Mutating a minibinder against an EthD domain-containing protein

The target was an EthD domain-containing protein from Pseudomonadota, and the sequence used may represent just one domain of it.

Target sequence: MIKISFCLRRRAELTHEEFLDYWKNEHGSLVQQHKAVLRIARYIQFHGDFGPMTSKLIAFRGSPEPYDGIAEIWYESRIALETLGQDPAARTASRLLWEDEKRFVDLESSPIFAGDEIELVRTL

Its binding site was a largely charged surface formed by helices and a neighboring loop, and it faced a minibinder of 79 residues.

Starting binder: QSPAQARLDFVRASIVKRKVEKVMAAQGIGPDGPSEERQRVVAAYVAGLPEDEQASLRRFVRESPDEEELVDFFAVLAQ

Folding the sequences together gives this model.
């Protein structure tokens, strides 16, 4: 499997809570509707917790402002992902998702990248 | 209205609709329930919101006619 991580910062006009609600319930529903044509094998939303735990983590390291969340999308293979652009239906679905993202995501500050997971520790 | 304002109003309207639907469900009012009953819940919920949120919803209904499902859901606010 190959994974895409999309690190999201909210549009400045929204609160973190408004962003998470729309992302989970409205955008998440749109992703589920198009999962087959987009060849999505797994989709996880990692919701940022801006409570005391995150505040302590930031303070300890002097870390920069966190993302509001991370979208994590898996595809069965690199070929499955690479061929999406050749399918008009997949291009249409990708455009619909991108147009919806403009409503609540600050796309200019939200990096996206593909990568491989290397598991070095498992204790659960 | 500016594109940024329109995007904000849409997002907030979508969130409020979902919260009102939870209230409707808790009262046994389904999506196919009587229109008057549903509109009463919408009006009551919106009346309890901060003034700026009420203004955002009324602006949305007035200025986003192509968002038919959301505009219809909040139709009572056009009166």
């Amino acid at each position: 499997m190959i994974k895409i991580s999309f690190c999201l910062r909210r549009r400045a006009e929204l609160t973190h809570e408004e962003f998470l609600d729309y992302w989970k319930n409205e955008h998440g529903s749109l992703v589920q509707q198009h999962k087959a044509v987009l060849r999505i094998a797994r989709y996880i939303q990692f919701h940022g917790d801006f409570g005391p735990m995150t505040s302590k983590l930031i303070a300890f390291r002097g870390s920069p402002e966190p993302y509001d969340g991370i979208a994590e999308i898996w595809y069965e293979s690199r070929i499955a992902l690479e061929t999406l652009g050749q399918d008009p239906a997949a291009r249409t679905a990708s455009r619909l998702l991108w147009e919806d993202e403009k409503r609540f995501v600050d796309l200019e500050s939200s990096p996206i990248f593909a990568g491989d997971e290397i598991e070095l520790v498992r204790t659960l | 209205q500016s594109p940024a304002q329109a995007r904000l109003d849409f997002v907030r309207a979508s969130i409020v609709k979902r919260k009102v639907e939870k209230v409707m469900a808790a009262q046994g009012i389904g999506p196919d329930g009587p229109s008057e009953e549903r509109q009463r819940v919408v009006a009551a919920y919106v009346a309890g919101l901060p003034e700026d949120e009420q203004a955002s919803l009324r602006r949305f209904v007035r200025e986003s006619p192509d968002e038919e499902e959301l505009v219809d859901f909040f139709a009572v606010l056009a009166q």

On the target, the loop supplied Arg11, Glu13 and Leu14, a helical stretch supplied Glu18, Asp21, Tyr22, Asn25 and Glu26, and another brought in Arg103. The starting binder met these mainly through its first helix. Each trial mutated the current lead, meaning the best design up to that point, and was compared with it. All structures and effects on binding described here came from a structure prediction model, so they are presumably sensible estimates, but none was measured.

Trial 1, V11P, was predicted to bind far worse. Val11, in the binder's first helix, had rested against the target's Leu14, Tyr22 and Arg103, and with proline there the model found no reliable placement for the binder. Proline lacks the backbone NH needed for helical hydrogen bonding, so it probably distorted the helix that carried most of the interface.

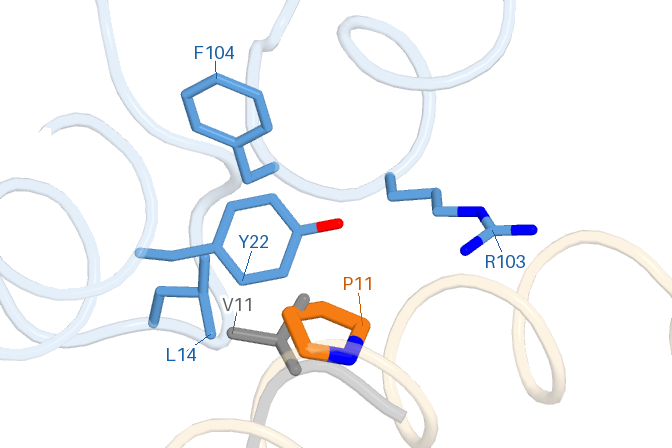
V11P is shown with the old side chain in gray, the new one in orange, and target residues Leu14, Tyr22, Arg103 and Phe104 in blue. The close-ups each come from a single predicted structure, whose polar contacts are dashed; the text counts only contacts that most of the models share.

Trial 2 made I15N/R18Q, which left predicted binding about the same, and the starting design remained the current lead. Binder Ile15 had lain against target Glu18 and Asp21, whereas Asn15 hydrogen-bonded to the backbone of Glu18 and Tyr22 and touched Asp21 and Tyr22. Binder Gln18 stayed against target Asn25 but lacked arginine's salt bridge to Glu26. A gain and a loss may have canceled.

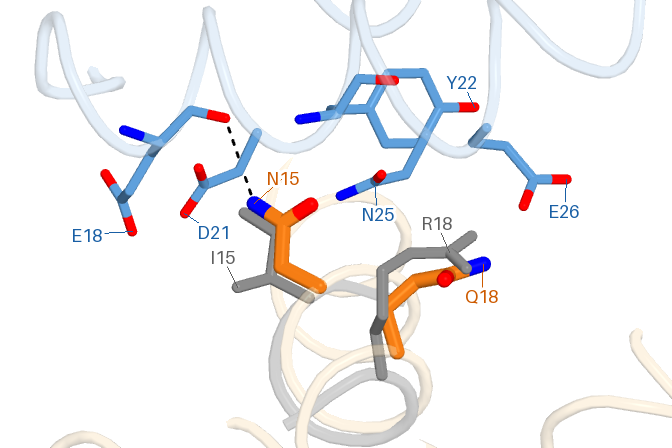
I15N/R18Q is shown with target Glu18, Asp21, Tyr22, Asn25 and Glu26.

In trial 3, L8Y/V11L/K19N was strongly disfavored by the calculation. Binder Leu8 had sat against target Glu13 and Leu14, Val11 had shared Leu14, and Lys19 had only grazed target Asp21. The variant could not be docked with confidence. Larger side chains at positions 8 and 11 may have crowded the interface, though no single mutation could be blamed.

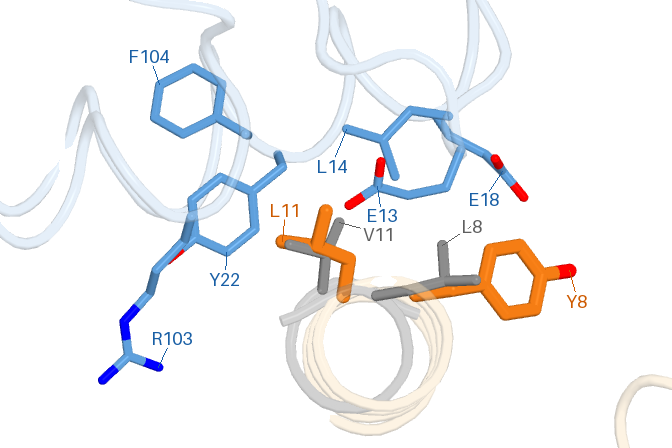
V11L and L8Y appear near target Glu13, Leu14, Tyr22 and Arg103.

Trial 4 combined L8R/S14A/I15N and was predicted to bind better, so it became the current lead. Binder Arg8 kept leucine's contacts with target Glu13 and Leu14 while adding a hydrogen bond to the Glu13 backbone and a salt bridge to Glu18. Arginine suits such a spot because its long stem can pack while its charged tip reaches an acid. Binder Ala14 touched target Tyr22 and Glu26 as serine had, and Asn15 again bonded to the target backbone. Nearby, binder Ala4 and Arg7 engaged target Glu13, while Val11 and Arg12 lost some packing. This trial alone could not divide the credit.

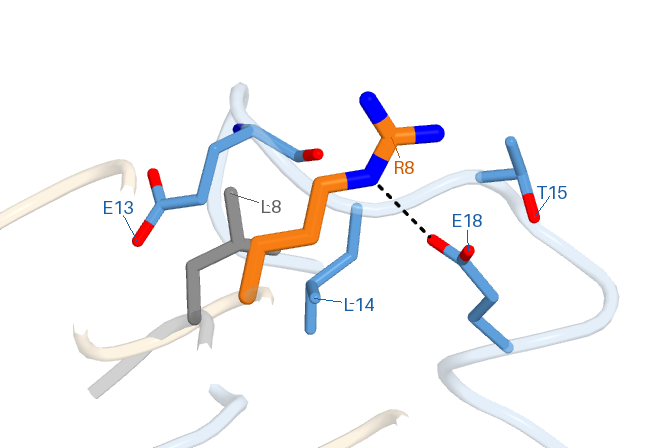
L8R is shown beside target Glu13, Leu14, Thr15 and Glu18.

With R8H/F10Q/N15K, trial 5 was much less likely to bind, by the model. No dependable arrangement of the complex emerged. The mutations removed the binder's arginine that paired with target Glu18, the Phe10 ring that lay against target Tyr22 and Arg103, and the asparagine that bonded to the target backbone. Any of these losses could have mattered.

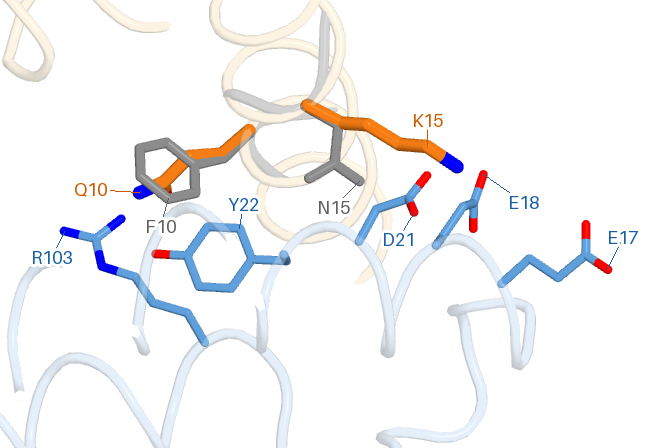
N15K and F10Q are shown with the variant laid onto the earlier design's pose, near target Glu18, Asp21, Tyr22 and Arg103.

Trial 6, R18Y/E21L, was expected to be a stronger binder and took over as the current lead. Binder Tyr18 preserved arginine's hydrogen bond to the backbone of target Asn25 and its packing against Asn25 and Glu26. The arginine's salt bridge to Glu26 disappeared, but binder Lys17 formed one instead. Binder position 21 had no lasting contact with the target as either glutamate or leucine, so any contribution was presumably indirect, perhaps through removing a negative charge near an acidic surface.

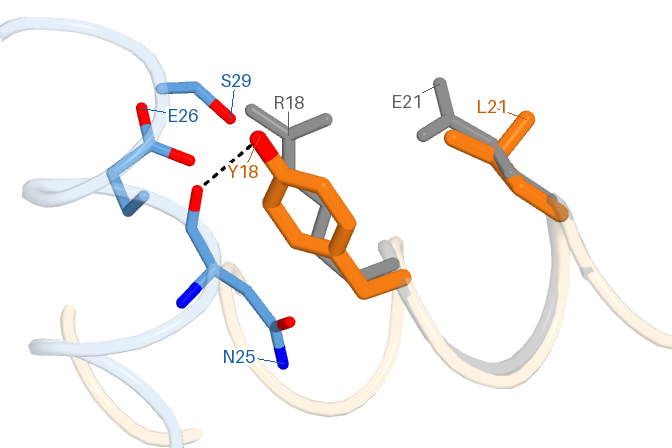
R18Y/E21L is shown with target Asn25, Glu26 and Ser29.

Trial 7 introduced N15I/Y18R and was predicted to bind worse. Binder Ile15 touched target Glu18 and Asp21, but its hydrocarbon side chain could not make asparagine's hydrogen bonds. Binder Arg18 formed a salt bridge with target Asp21 and no longer bonded to the Asn25 backbone, and binder Lys17 lost target Glu26. The new charge pair apparently did not make up for these losses.

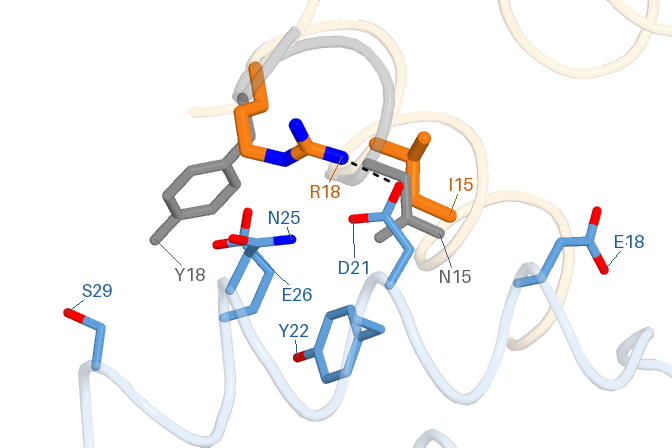
N15I/Y18R appears alongside target Glu18, Asp21, Tyr22, Asn25 and Glu26.

In trial 8, A14R/N15I/V76P was predicted to be very damaging. Binder Arg14 stayed against target Tyr22 and paired with Glu26 in place of binder Lys17, while Ile15 again gave up the bonds to the target backbone. Binder Tyr18 and Lys19 gained polar contacts, so the interface alone did not readily explain so large a drop. Position 76 made no steady contact with the target, but a proline there may have disturbed the binder's fourth helix.

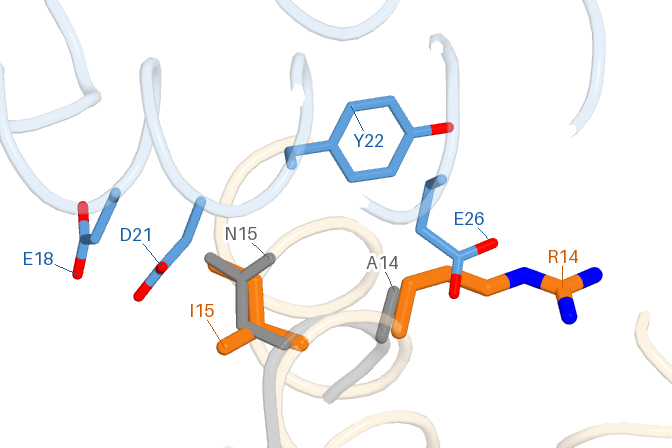
N15I and A14R are shown with target Glu18, Asp21, Tyr22 and Glu26.

Trial 9, R8K, was predicted to be tolerated, with no clear change, and the current lead kept Arg8. Lysine reproduced the packing against target Glu13 and Leu14, the hydrogen bond to the Glu13 backbone and the salt bridge to Glu18. Either long, positively charged side chain seemed able to fill this role.

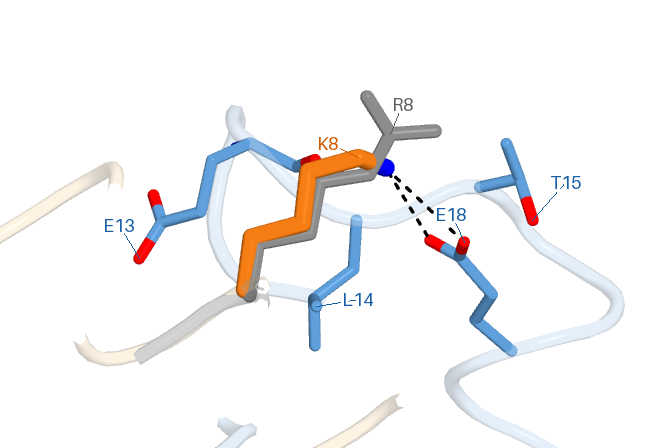
R8K appears next to target Glu13, Leu14, Thr15 and Glu18.

Trial 10 made A4G/R8Q, giving what was expected to be a weaker binder. Binder Gln8 retained the packing and the backbone hydrogen bond at the target loop but, being neutral, lost the salt bridge to Glu18. Binder Gly4 scarcely reached target Glu13, where alanine had rested, and glycine also tends to loosen helices. Either mutation, or both, could have been responsible.

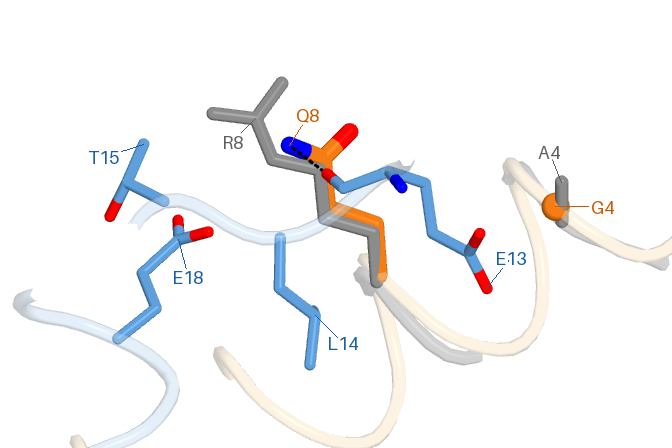
R8Q and A4G are shown with target Glu13, Leu14, Thr15 and Glu18.

For A14F/N15R/Y18R in trial 11, the model predicted far worse binding. The binder adopted a different pose. Its Phe14 lay against target Glu18, Asp21 and Tyr22, its Arg15 reached the Glu13 backbone and paired with Glu18, and its Arg18 paired with Asp21 instead of meeting Asn25. The bulkier residues at positions 14 and 15 probably did not fit the earlier arrangement, and new salt bridges were no guarantee of a better prediction.

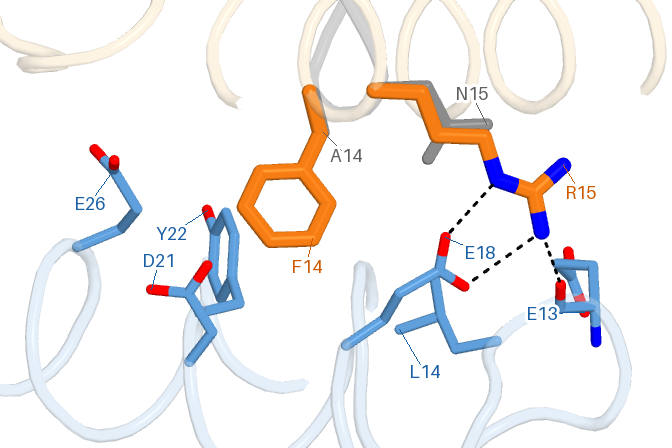
N15R and A14F are shown with the old binder laid onto the new pose, near target Glu13, Glu18, Asp21 and Tyr22.

Trial 12, N15Q/Y18N, was heavily disfavored by the calculation. The binder's position on the target became uncertain. Glutamine carries the same amide as asparagine on a longer arm, which may have spoiled the fit to the backbone of target Glu18 and Tyr22. Asparagine at binder position 18 also offered much less surface than tyrosine to target Asn25 and Glu26, and the two effects could not be separated.

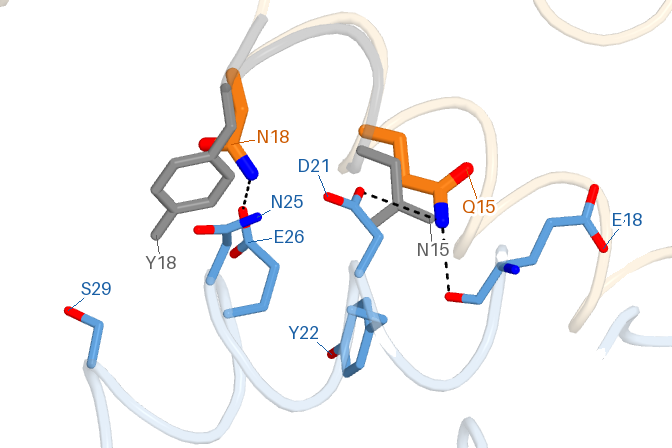
N15Q/Y18N is shown with target Glu18, Asp21, Tyr22, Asn25 and Glu26.

Trial 13 tested N15I alone, and it was predicted to bind worse. Binder Ile15 still touched target Glu18, Asp21 and Tyr22, but the hydrogen bonds to the backbone were gone. Binder Arg7 also lost its packing against target Arg103, and Lys17 its salt bridge to target Glu26. This isolated the preference for asparagine over isoleucine in the current lead and suggested that packing could not substitute for a well-placed amide.

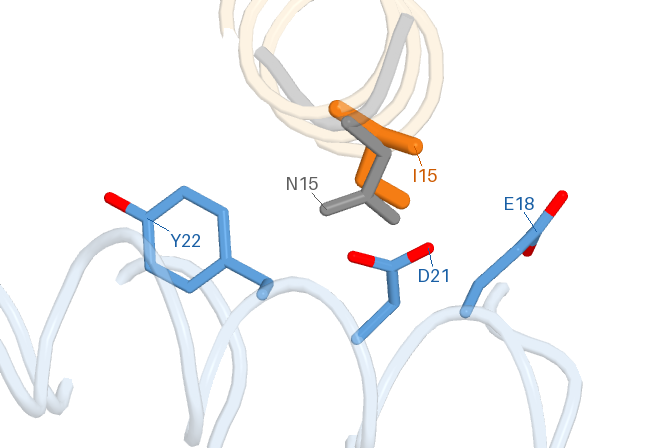
N15I appears beside target Glu18, Asp21 and Tyr22.

In trial 14, F10W made the design less likely to bind, by the model. Binder Trp10 met the same target residues as phenylalanine, Tyr22 and Arg103. Elsewhere, binder Lys19 gained a salt bridge to target Asp21, while binder Arg7 and Lys17 parted from target Arg103 and Glu26, respectively. The larger ring may have nudged its neighbors out of place without finding new partners itself.

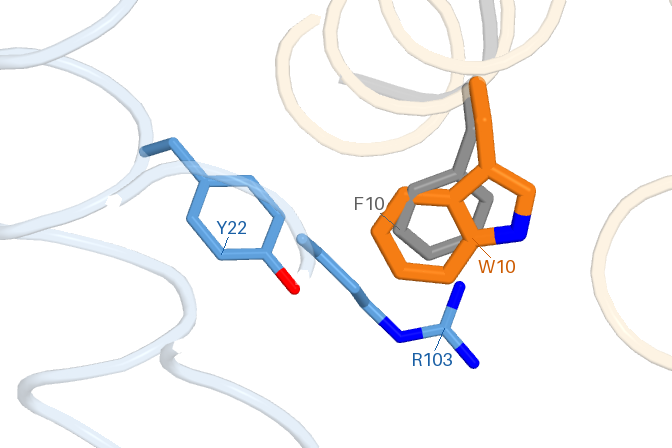
F10W is shown with target Tyr22 and Arg103.

Trial 15 introduced A14E/Y18R and was expected to give a much weaker binder. The model could not settle on a trustworthy complex. Binder Ala14 had sat against target Tyr22, close to Glu26, so glutamate plausibly brought both crowding and charge repulsion. The tyrosine that lay over target Asn25 and Glu26 was replaced too, although arginine at that binder position had allowed a defined pose in earlier designs.

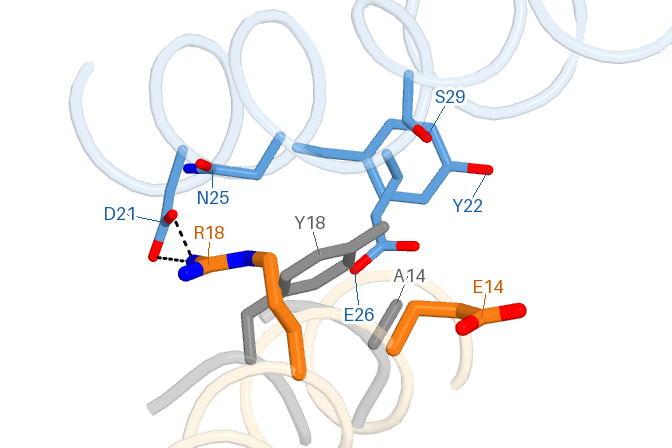
Y18R and A14E appear with target Asp21, Tyr22, Asn25 and Glu26.

Trial 16, K19H, was disfavored by the calculation. Binder Lys19 had only brushed target Asp21, and histidine formed a hydrogen bond to it. However, binder Arg7 again lost target Arg103, and binder Lys17 lost target Glu26. Histidine is mostly uncharged at neutral pH, so weaker attraction to this acidic patch may have outweighed the new bond.

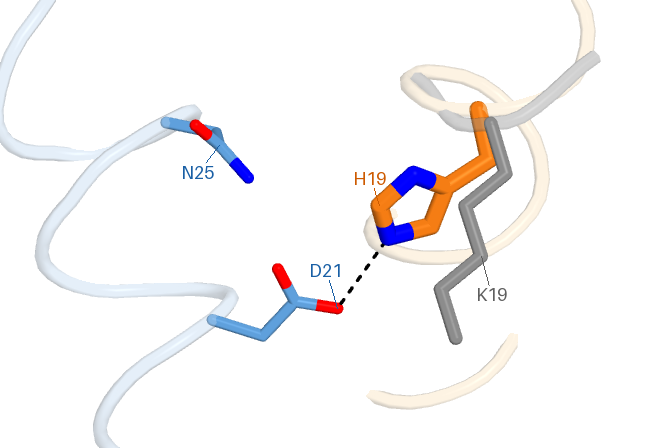
K19H is shown near target Asp21 and Asn25.

In trial 17, E53Y was predicted to be advantageous, and the variant became the current lead. Glu53, in the binder's third helix, had made no persistent contact with the target, whereas Tyr53 hydrogen-bonded to target Glu18. Binder Lys19 gained a salt bridge to target Asp21, while binder Arg8 lost its salt bridge to Glu18 and its bond to the Glu13 backbone. Exchanging a negative charge for a hydrogen-bond donor near the target's acids plausibly more than repaid those losses.

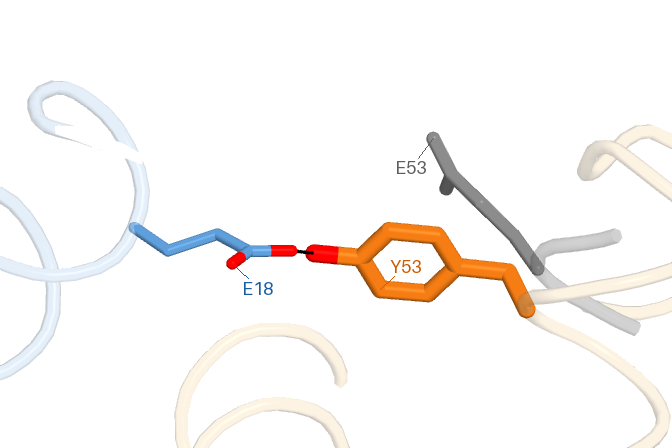
E53Y is shown with target Glu18.

That variant was the best design overall. It carried L8R/S14A/I15N/R18Y/E21L/E53Y, had a confidently modelled interface and was predicted to bind far better than the starting design.

Final binder: QSPAQARRDFVRAANVKYKVLKVMAAQGIGPDGPSEERQRVVAAYVAGLPEDYQASLRRFVRESPDEEELVDFFAVLAQ

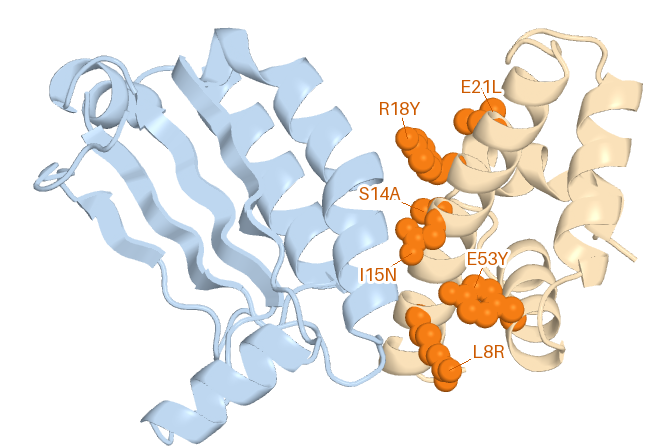
The whole final complex is shown with the target in pale blue, the binder in pale orange and the side chains that differ from the start as orange spheres.

For this target, the predictions favored an intact first helix with a compact nonpolar center. Binder Phe10, Val11 and Ala14 gathered around target Tyr22, with Phe10 also meeting Arg103 and Val11 meeting Leu14. Phenylalanine was preferred to tryptophan at position 10, and asparagine, bonding to the target backbone, was preferred to isoleucine at position 15. A small residue at 14 and a tyrosine at 18, against target Asn25, also belonged to the favored designs, though both positions were only changed alongside others.

Around that center, the predictions favored positive charges and hydrogen-bond donors facing the target's acids. Binder Arg7 paired with Glu13, Arg12 with Glu18 and Lys19 with Asp21, while Tyr53 reached Glu18 from the third helix. Position 8 accepted arginine or lysine, and binder Glu67 complemented the target's basic Arg103. The calculations argued against proline at position 11 and histidine at 19 and, less certainly because the mutations came in groups, against extra bulk at 8 and 11 together, large or acidic residues at 14, and longer replacements for Asn15.